The target is the flagellar protein FlbD from Bacillaceae; the sequence used may be one domain of it. Its site combines a helix, bearing both charged and hydrophobic side chains, with strands near the N-terminus and nearby loops.

Target sequence: MMELTKLNGRPFVLNTTLIEQVEAAPDTTITLLNGNKIVVRESISEVMDLAERFYRRTWIPASRKGENA

The starting binder is an antibody Fv: VH: QVQLVQSGAEVKKPGASVKVSCKGSGYTFTIYFMHWVRQAPGQRLEWIGEIYPRRGPPRYNQKFKGRVTLTVDISASTAYMELSSLRSEDTAVYYCARENLRSRTPDIWGQGTLVTVSS VL: DVVMTQSPLSLPVTPGEPASISCRSSQSLLASSGINYLNWYLQKPGQSPQLLIYGASKRASGVPDRFSGSGSGTDFTLKISRVEAEDVGVYYCMQDFSLPYTFGQGTKVEIK

Co-folded model of the target and the binder:
């Protein structure tokens, strides 16, 4: 799960596992597995960082030294 | 509305164990990491570990050398921290703290639980 | 462990004046994404810590805009543009780049 911001400034929580594609056109557009699209204020880098950090901490065994949590 | 309420202060002798509870309310307990942080009197904050209620295992600060165990009771929306083989230097305020889904750092903190270890 | 070093450790201020707190890390906190894993907390007397700044420069919800964060890599700064009486307490930087997460020594801000 990650919290993001719609263009109108409203926050929402997205299930990270539903993300199919993330692109800038010019605003960050997230395509979900069901084909729906959500446009957010966060950059691609911010969305990728949130997704990677979630997967690393929940799907990969913890305790590797020097890795970002 | 989002709240973390911790169990009350405890006085323990060296060598005992303590288990601090942290009940979350006003939010979906299972989708937020819970952190535990302590603060000895006059000292800096010290991170103890984290747990994700939906799946494990917990992650720990190695300083505690297997003396700490983090668990959850999902049905009660409650997190627990157990610290064993207590020493006088474990005297501290123990906080639970919920990780924010945007900042990915603790944003909502419990009121703290004072644990005093004295002979 | 990543060592976080704050300066100054004590900061007496006059209300209405600016304040600046430095934080240095023993390792870079800059991820490949361009995000710095550096946070600032305020602990007011007798209270739990409260989040002020995350990602080095982003204000947490409800935090007044007189608080700003800057820096990258190993050197970070928290600034208060106009200190108010309610801003007294101990300020901590915190890194969440690598385990274990670690805090600075704290900077005690008080009214002189």
């Amino acid at each position: 799960m990650m919290e993001l911001t719609k263009l109108n400034g409203r926050p929402f929580v997205l299930n990270t596992t539903l993300i199919e594609q993330v692109e800038a056109a010019p605003d960050t557009t997230i395509t979900l597995l069901n084909g729906n699209k959500i446009v957010v204020r966060e950059s691609i880098s911010e969305v990728m960082d949130l997704a990677e950090r979630f997967y690393r901490r929940t799907w990969i065994p913890a305790s590797r030294k020097g890795e970002n949590a | 509305q989002v709240q973390l309420v911790q169990s009350g202060a405890e006085v323990k002798k060296p060598g005992a164990s303590v288990k601090v509870s942290c009940k979350g309310s006003g939010y979906t307990f299972t989708i937020y990491f819970m952190h535990w942080v302590r603060q000895a009197p006059g000292q800096r904050l010290e991170w103890i570990g984290e747990i994700y209620p939906r799946r494990g295992p917990p992650r720990y600060n190695q300083k505690f050398k297997g003396r700490v165990t983090l668990t959850v009771d999902i049905s009660a929306s409650t997190a627990y921290m157990e610290l064993s083989s207590l020493r006088s230097e474990d005297t501290a305020v123990y906080y639970c703290a919920r990780e924010n889904l945007r900042s990915r750092t603790p944003d909502i903190w419990g009121q703290g639980t004072l644990v005093t270890v004295s002979s | 462990d990543v060592v976080m070093t704050q300066s100054p450790l004590s900061l007496p201020v006059t209300p209405g004046e600016p304040a600046s707190i430095s934080c240095r890390s023993s390792q870079s906190l800059l991820a490949s994404s361009g995000i710095n894993y550096l946070n600032w907390y305020l602990q007011k007397p007798g209270q739990s810590p409260q989040l002020l700044i995350y990602g080095a420069s982003k204000r947490a919800s409800g935090v007044p805009d007189r608080f700003s964060g800057s820096g990258s890599g190993t050197d970070f700064t928290l600034k208060i543009s106009r200190v108010e009486a309610e801003d007294v307490g101990v300020y901590y930087c915190m890194q969440d780049f690598s385990l274990p997460y670690t805090f600075g020594q704290g900077t005690k801000v008080e009214i002189k």

Every structure and every effect on binding here is a computational judgment of a modelled interface, not a measurement. Numbering runs sequentially along each chain, without an antibody scheme. Binder residues are marked VH or VL, and unmarked residues belong to the target. Each design is built on the baseline, the best design so far.

## Design 1: VH L101I

The VH L101I change seems to hurt predicted binding. This CDR-H3 leucine lies against target M1, M2, E3 and V13, and its backbone hydrogen-bonds to that of E3. The isoleucine variant has no reliable pose. Since the two side chains are equally large and both hydrophobic, shape probably matters here.

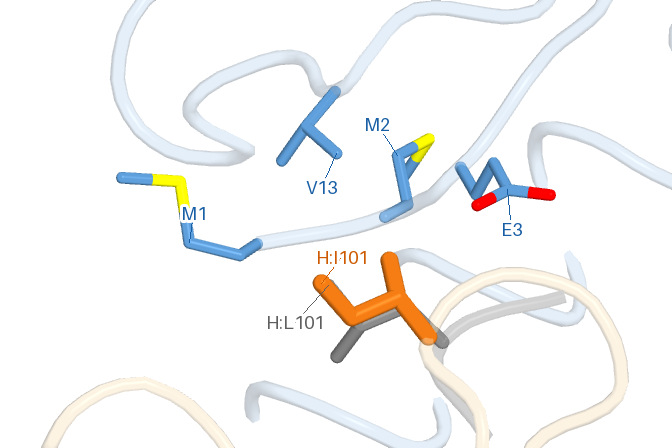
VH L101I laid onto the earlier pose, with the old side chain gray, the new one orange and target M1, M2, E3 and V13 blue. In every panel, a dashed line is a polar contact in that particular model; the text goes by what most predictions agree on, which may be fewer bonds.

## Design 2: VH E99W

Set against the baseline, VH E99W is predicted to underperform badly. The CDR-H3 glutamate forms a salt bridge with target R57, as does VH E50. Tryptophan removes the charge and adds bulk, either of which could explain why the binder can no longer be placed with confidence.

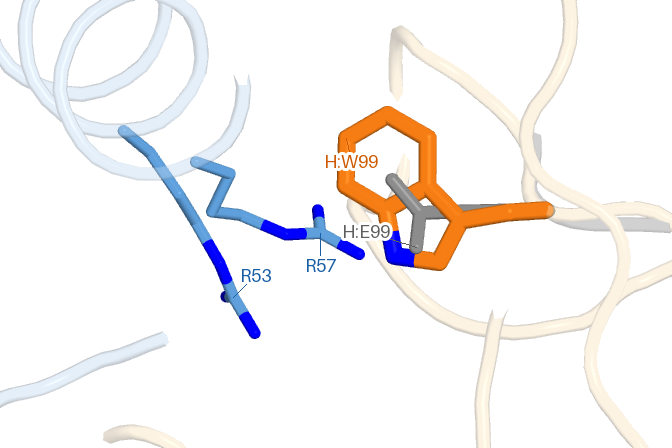
VH E99W laid onto the earlier pose, with target R53 and R57.

## Design 3: VL S33Y

Between VL S33Y and the baseline, the predicted advantage goes to the baseline. The CDR-L1 serine rests against target D49 and hydrogen-bonds to it. Tyrosine keeps a hydroxyl but carries it much farther out, perhaps too far for so close a contact. Its own contacts are uncertain.

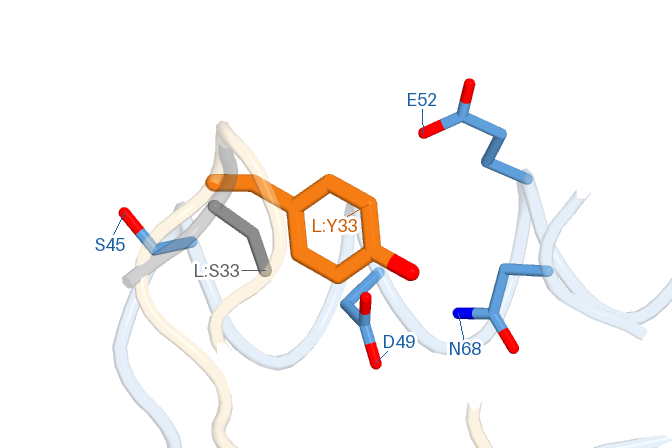
VL S33Y laid onto the earlier pose, with target S45, D49, E52 and N68.

## Design 4: VH R55Y/E99Q/L101V/R102K

In mutant VH R55Y/E99Q/L101V/R102K, predicted binding is greatly diminished. The replacements touch the CDR-H2 contact with target T58 and three CDR-H3 features: the salt bridge to R57, the leucine on the strands, and the salt bridges from VH R102 to target E3 and E42. No dependable pose emerges, and the loss cannot be assigned to any one replacement.

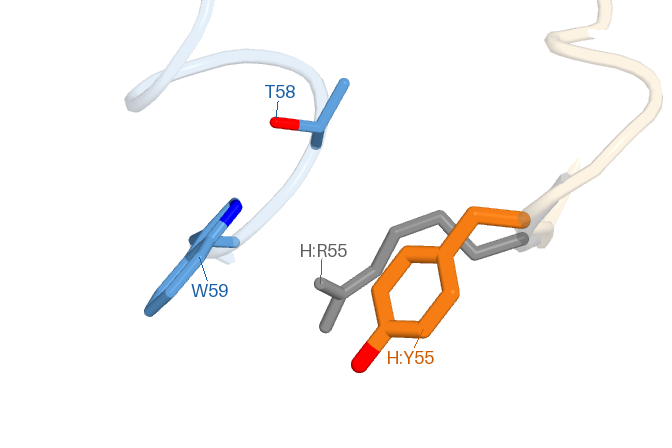
VH R55Y laid onto the earlier pose, with target T58 and W59.

## Design 5: VL D96N

The VL D96N change appears to hurt modelled binding severely. The CDR-L3 aspartate meets target R53 through a salt bridge, packing and a backbone hydrogen bond. Asparagine has nearly the same shape but is neutral, and the pose becomes uncertain, which suggests that the charge is what counts.

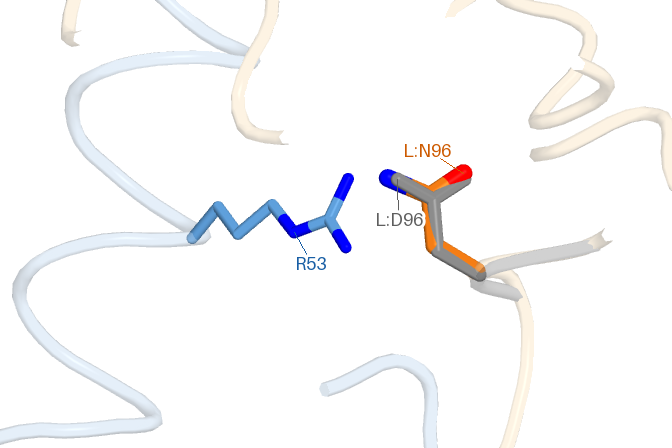
VL D96N laid onto the earlier pose, with target R53.

## Design 6: VH R55L

Compared with the baseline, still the starting design, VH R55L is predicted to perform far better. The CDR-H2 arginine touches target T58 and hydrogen-bonds to its backbone. Leucine gives up that bond but packs against both T58 and I60, so a nonpolar side chain probably suits this end of the helix.

Elsewhere, VH P57 reaches target W59 and VH R104 gains backbone-mediated hydrogen bonds with L50 and R53, while VL D96 keeps only its salt bridge to R53. This design becomes the baseline.

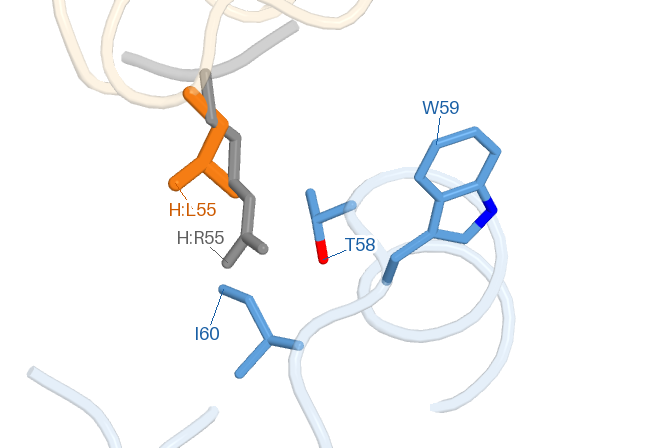
VH R55L with target T58, W59 and I60.

## Design 7: VH P57Y/R104F/D107E and VL A31R

VH P57Y/R104F/D107E with VL A31R versus the baseline: the predicted advantage is the variant's. In CDR-H3, VH R104 holds a positive charge near target R57. Phenylalanine removes it, gives up hydrogen bonds to the M1 and L50 backbones, and adds F54 to its packing on L50 and R53, plausibly a better match for this hydrophobic patch.

In CDR-H2, VH Y57 touches target P61, where proline touched W59. VL A31 only grazes D49, whereas its CDR-L1 replacement reaches N68, albeit near the like charge of R56. VH position 107 makes no lasting contact either way. The pose shifts, VH S103 gains a backbone hydrogen bond to R53, VH L55 leaves I60 and VH R102 leaves L4. This comparison cannot divide the credit, and all four replacements are carried forward.

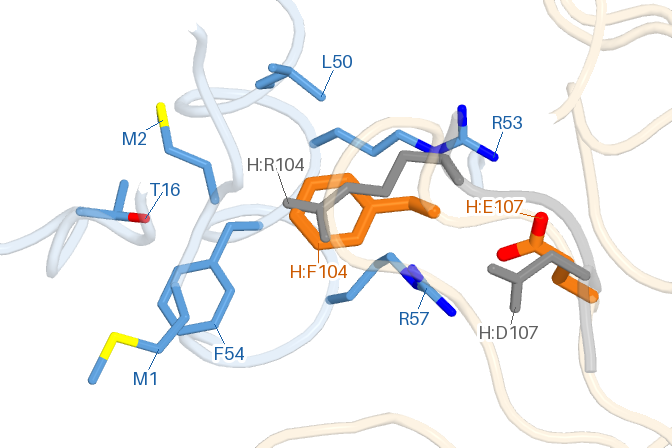
VH R104F and VH D107E with target M1, M2, T16, L50, R53, F54 and R57.

## Design 8: VH F33Y

The VH F33Y change seems to do great harm to predicted binding. The CDR-H1 phenylalanine lies against target R57 and T58; tyrosine keeps only R57. The pose moves, and VH Y52 and VH L55 also lose T58, though VL I35 gains E52 and R53. The added hydroxyl probably does not fit the packing around T58.

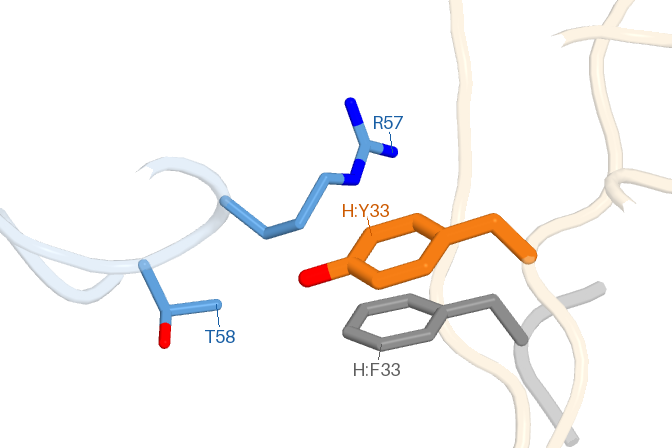
VH F33Y with target R57 and T58.

## Design 9: VL Y37H

Against the baseline, VL Y37H is predicted to perform about equally. The CDR-L1 tyrosine hydrogen-bonds to target D49 and R56 and packs against D49 and R53. Histidine retains the bond to D49 and the packing on R53, which suggests that a smaller polar ring can do the essential work. The baseline keeps tyrosine.

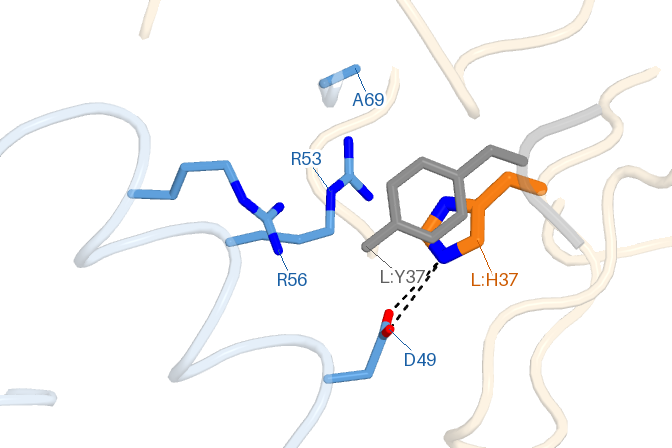
VL Y37H with target D49, R53, R56 and A69.

## Design 10: VL F97D

Between VL F97D and the baseline, computed binding favors the baseline. The CDR-L3 phenylalanine makes a backbone-to-backbone hydrogen bond with target A69, while aspartate has no persistent contact. The side chain may help position the loop for that bond.

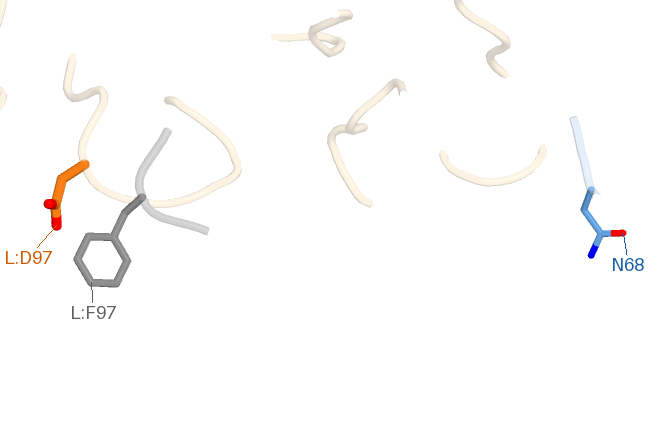
VL F97D with target N68.

## Design 11: VH P106M

In mutant VH P106M, predicted binding is enhanced. Neither residue at this CDR-H3 position touches the target consistently. VL L99 gains contact with target A69, and VH R102 loses its salt bridge to E42. These contacts do not clearly explain the gain, though removing proline may let the loop settle differently. This design becomes the baseline.

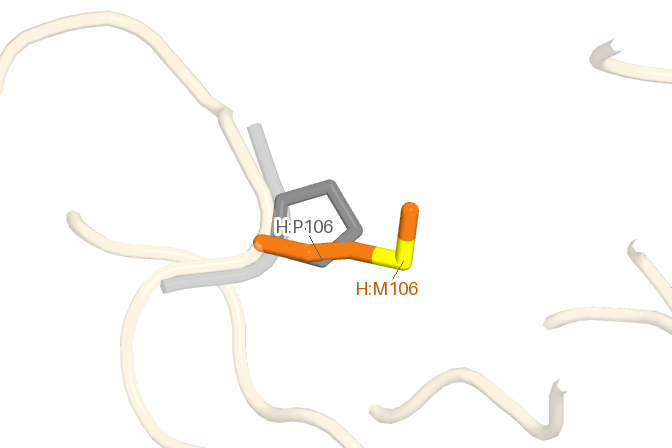
VH P106M, with no target residue close enough to be drawn.

## Design 12: VL R31A

The VL R31A change, a return to the starting residue, appears to hurt predicted binding greatly. Arginine here packs against target R56 and N68, and alanine holds neither. The pose shifts, costing CDR-H2 its contacts with T58 and I60 despite gains elsewhere. This isolates one replacement from design 7: in the present baseline, the arginine's reach apparently outweighs any repulsion from R56.

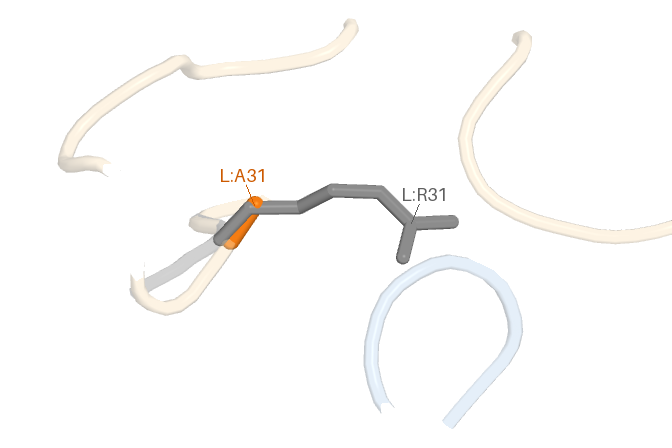
VL R31A, with the old binder laid onto the new pose and no target residue close enough to be drawn.

## Design 13: VH L101W

Set against the baseline, VH L101W is predicted to fall far short. Tryptophan keeps target M1, M2 and V13 and the backbone bond with E3, but no longer packs against E3. Although VH R102 gains bonds to L4 and E42, CDR-L3 loses its hold on A69. The larger ring may alter how the whole Fv sits.

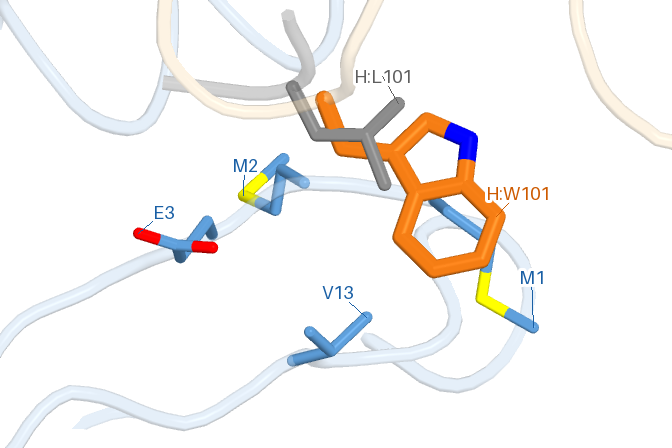
VH L101W with target M1, M2, E3 and V13.

## Design 14: VL I35Y

VL I35Y versus the baseline: a large predicted advantage to the baseline. The CDR-L1 isoleucine rests on target D49. Tyrosine keeps that contact and adds packing and a hydrogen bond with R53, but VL Y37 stops packing against D49 and VL L99 leaves A69. Crowding is possible, though the contacts do not fully explain so large a loss.

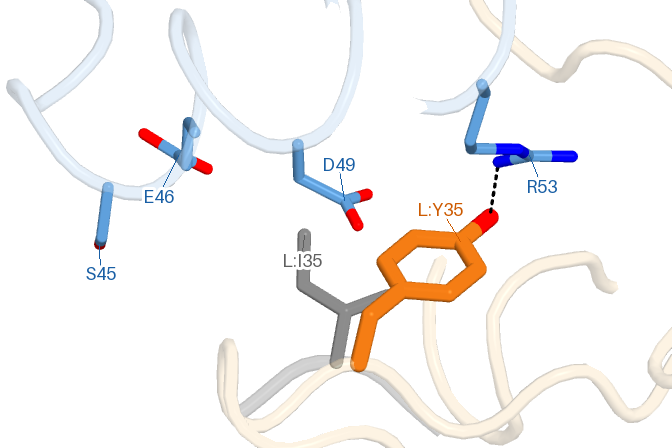
VL I35Y with target S45, E46, D49 and R53.

## Design 15: VH L101K

In mutant VH L101K, expected binding is sharply diminished, and no trustworthy pose is found. Lysine would put a charge where leucine meets the nonpolar side chains of target M1, M2 and V13. Together with isoleucine and tryptophan, it suggests a site that selects for shape, size and hydrophobicity at once.

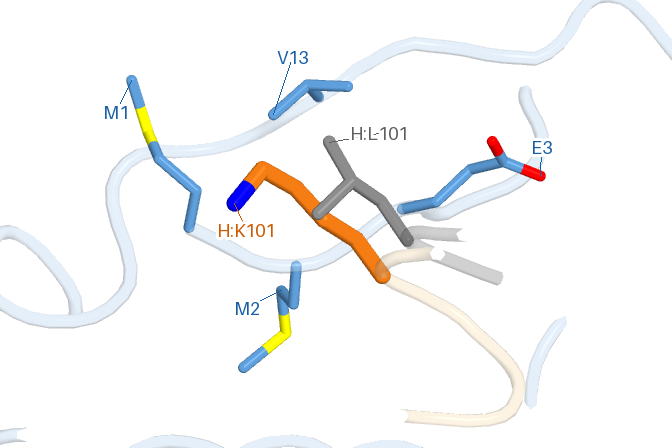
VH L101K laid onto the earlier pose, with target M1, M2, E3 and V13.

## Design 16: VL Y37R

The VL Y37R change seems to hurt modelled binding badly. Arginine forms a salt bridge with target D49, but lacks tyrosine's hydrogen bond to R56 and brings a positive charge beside R53. VH S103 also loses its bond to R53. Histidine does without the R56 bond at no evident cost, so repulsion or poor shape is the likelier cause.

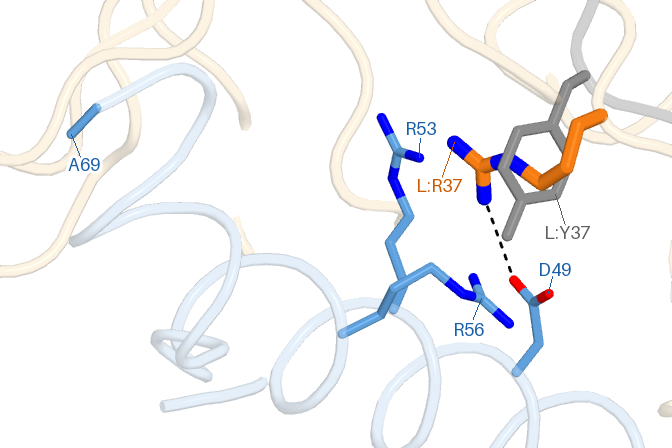
VL Y37R with target D49, R53, R56 and A69.

## Design 17: VH R102K

Compared with the baseline, VH R102K is predicted to underperform. The CDR-H3 arginine packs against target E3 and forms a salt bridge with it; lysine keeps only the packing. CDR-L3 also loses A69, while VH Y52 gains F54. The charge is unchanged, so arginine's reach and broad guanidinium group probably matter.

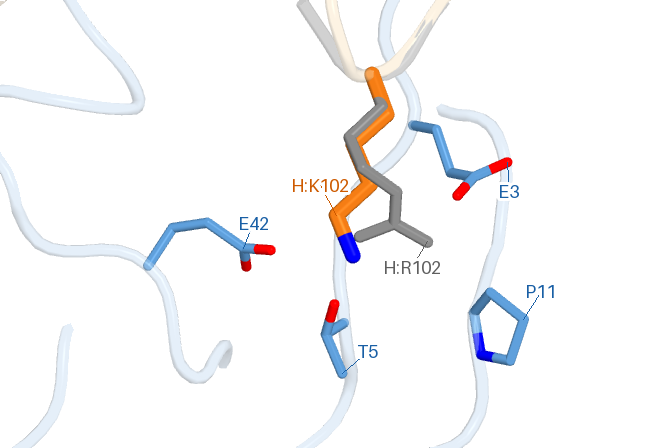
VH R102K with target E3, T5, P11 and E42.

## What the predictions favor

The best design overall is design 11, which carries VH R55L/P57Y/R104F/P106M/D107E and VL A31R. Its interface is modelled with confidence, and it is predicted to bind far better than the start.

Final sequences: VH: QVQLVQSGAEVKKPGASVKVSCKGSGYTFTIYFMHWVRQAPGQRLEWIGEIYPRLGYPRYNQKFKGRVTLTVDISASTAYMELSSLRSEDTAVYYCARENLRSFTMEIWGQGTLVTVSS VL: DVVMTQSPLSLPVTPGEPASISCRSSQSLLRSSGINYLNWYLQKPGQSPQLLIYGASKRASGVPDRFSGSGSGTDFTLKISRVEAEDVGVYYCMQDFSLPYTFGQGTKVEIK

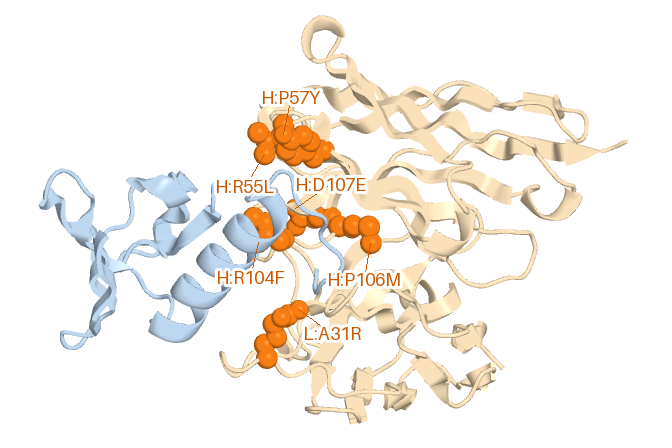
The whole final complex, with the target pale blue, the binder pale orange and side chains that differ from the start as orange spheres.

Along the target helix, the predictions favor acidic partners for the arginines: VH E99, alongside the untested VH E50, for R57, and VL D96 for R53. Around target D49, they favor small VL S33, aliphatic VL I35 and a polar ring, tyrosine or histidine, at VL position 37. Nonpolar VH F33 and VH L55 suit target T58. VH F104 covers L50 and F54, although its contribution is never isolated.

On the strands, the preference is for leucine at VH position 101 and arginine at VH position 102, facing target E3. Toward the C-terminus, it is for the long side chain of VL R31 and for VL F97, whose backbone pairs with A69. VH M106 appears to help indirectly.

The predictions argue against neutralizing the acidic partners, adding bulk at snug contacts, and placing a positive charge beside target R53. They also advise caution with replacements that look conservative, and with new local contacts that come at the expense of those with target T58 or A69.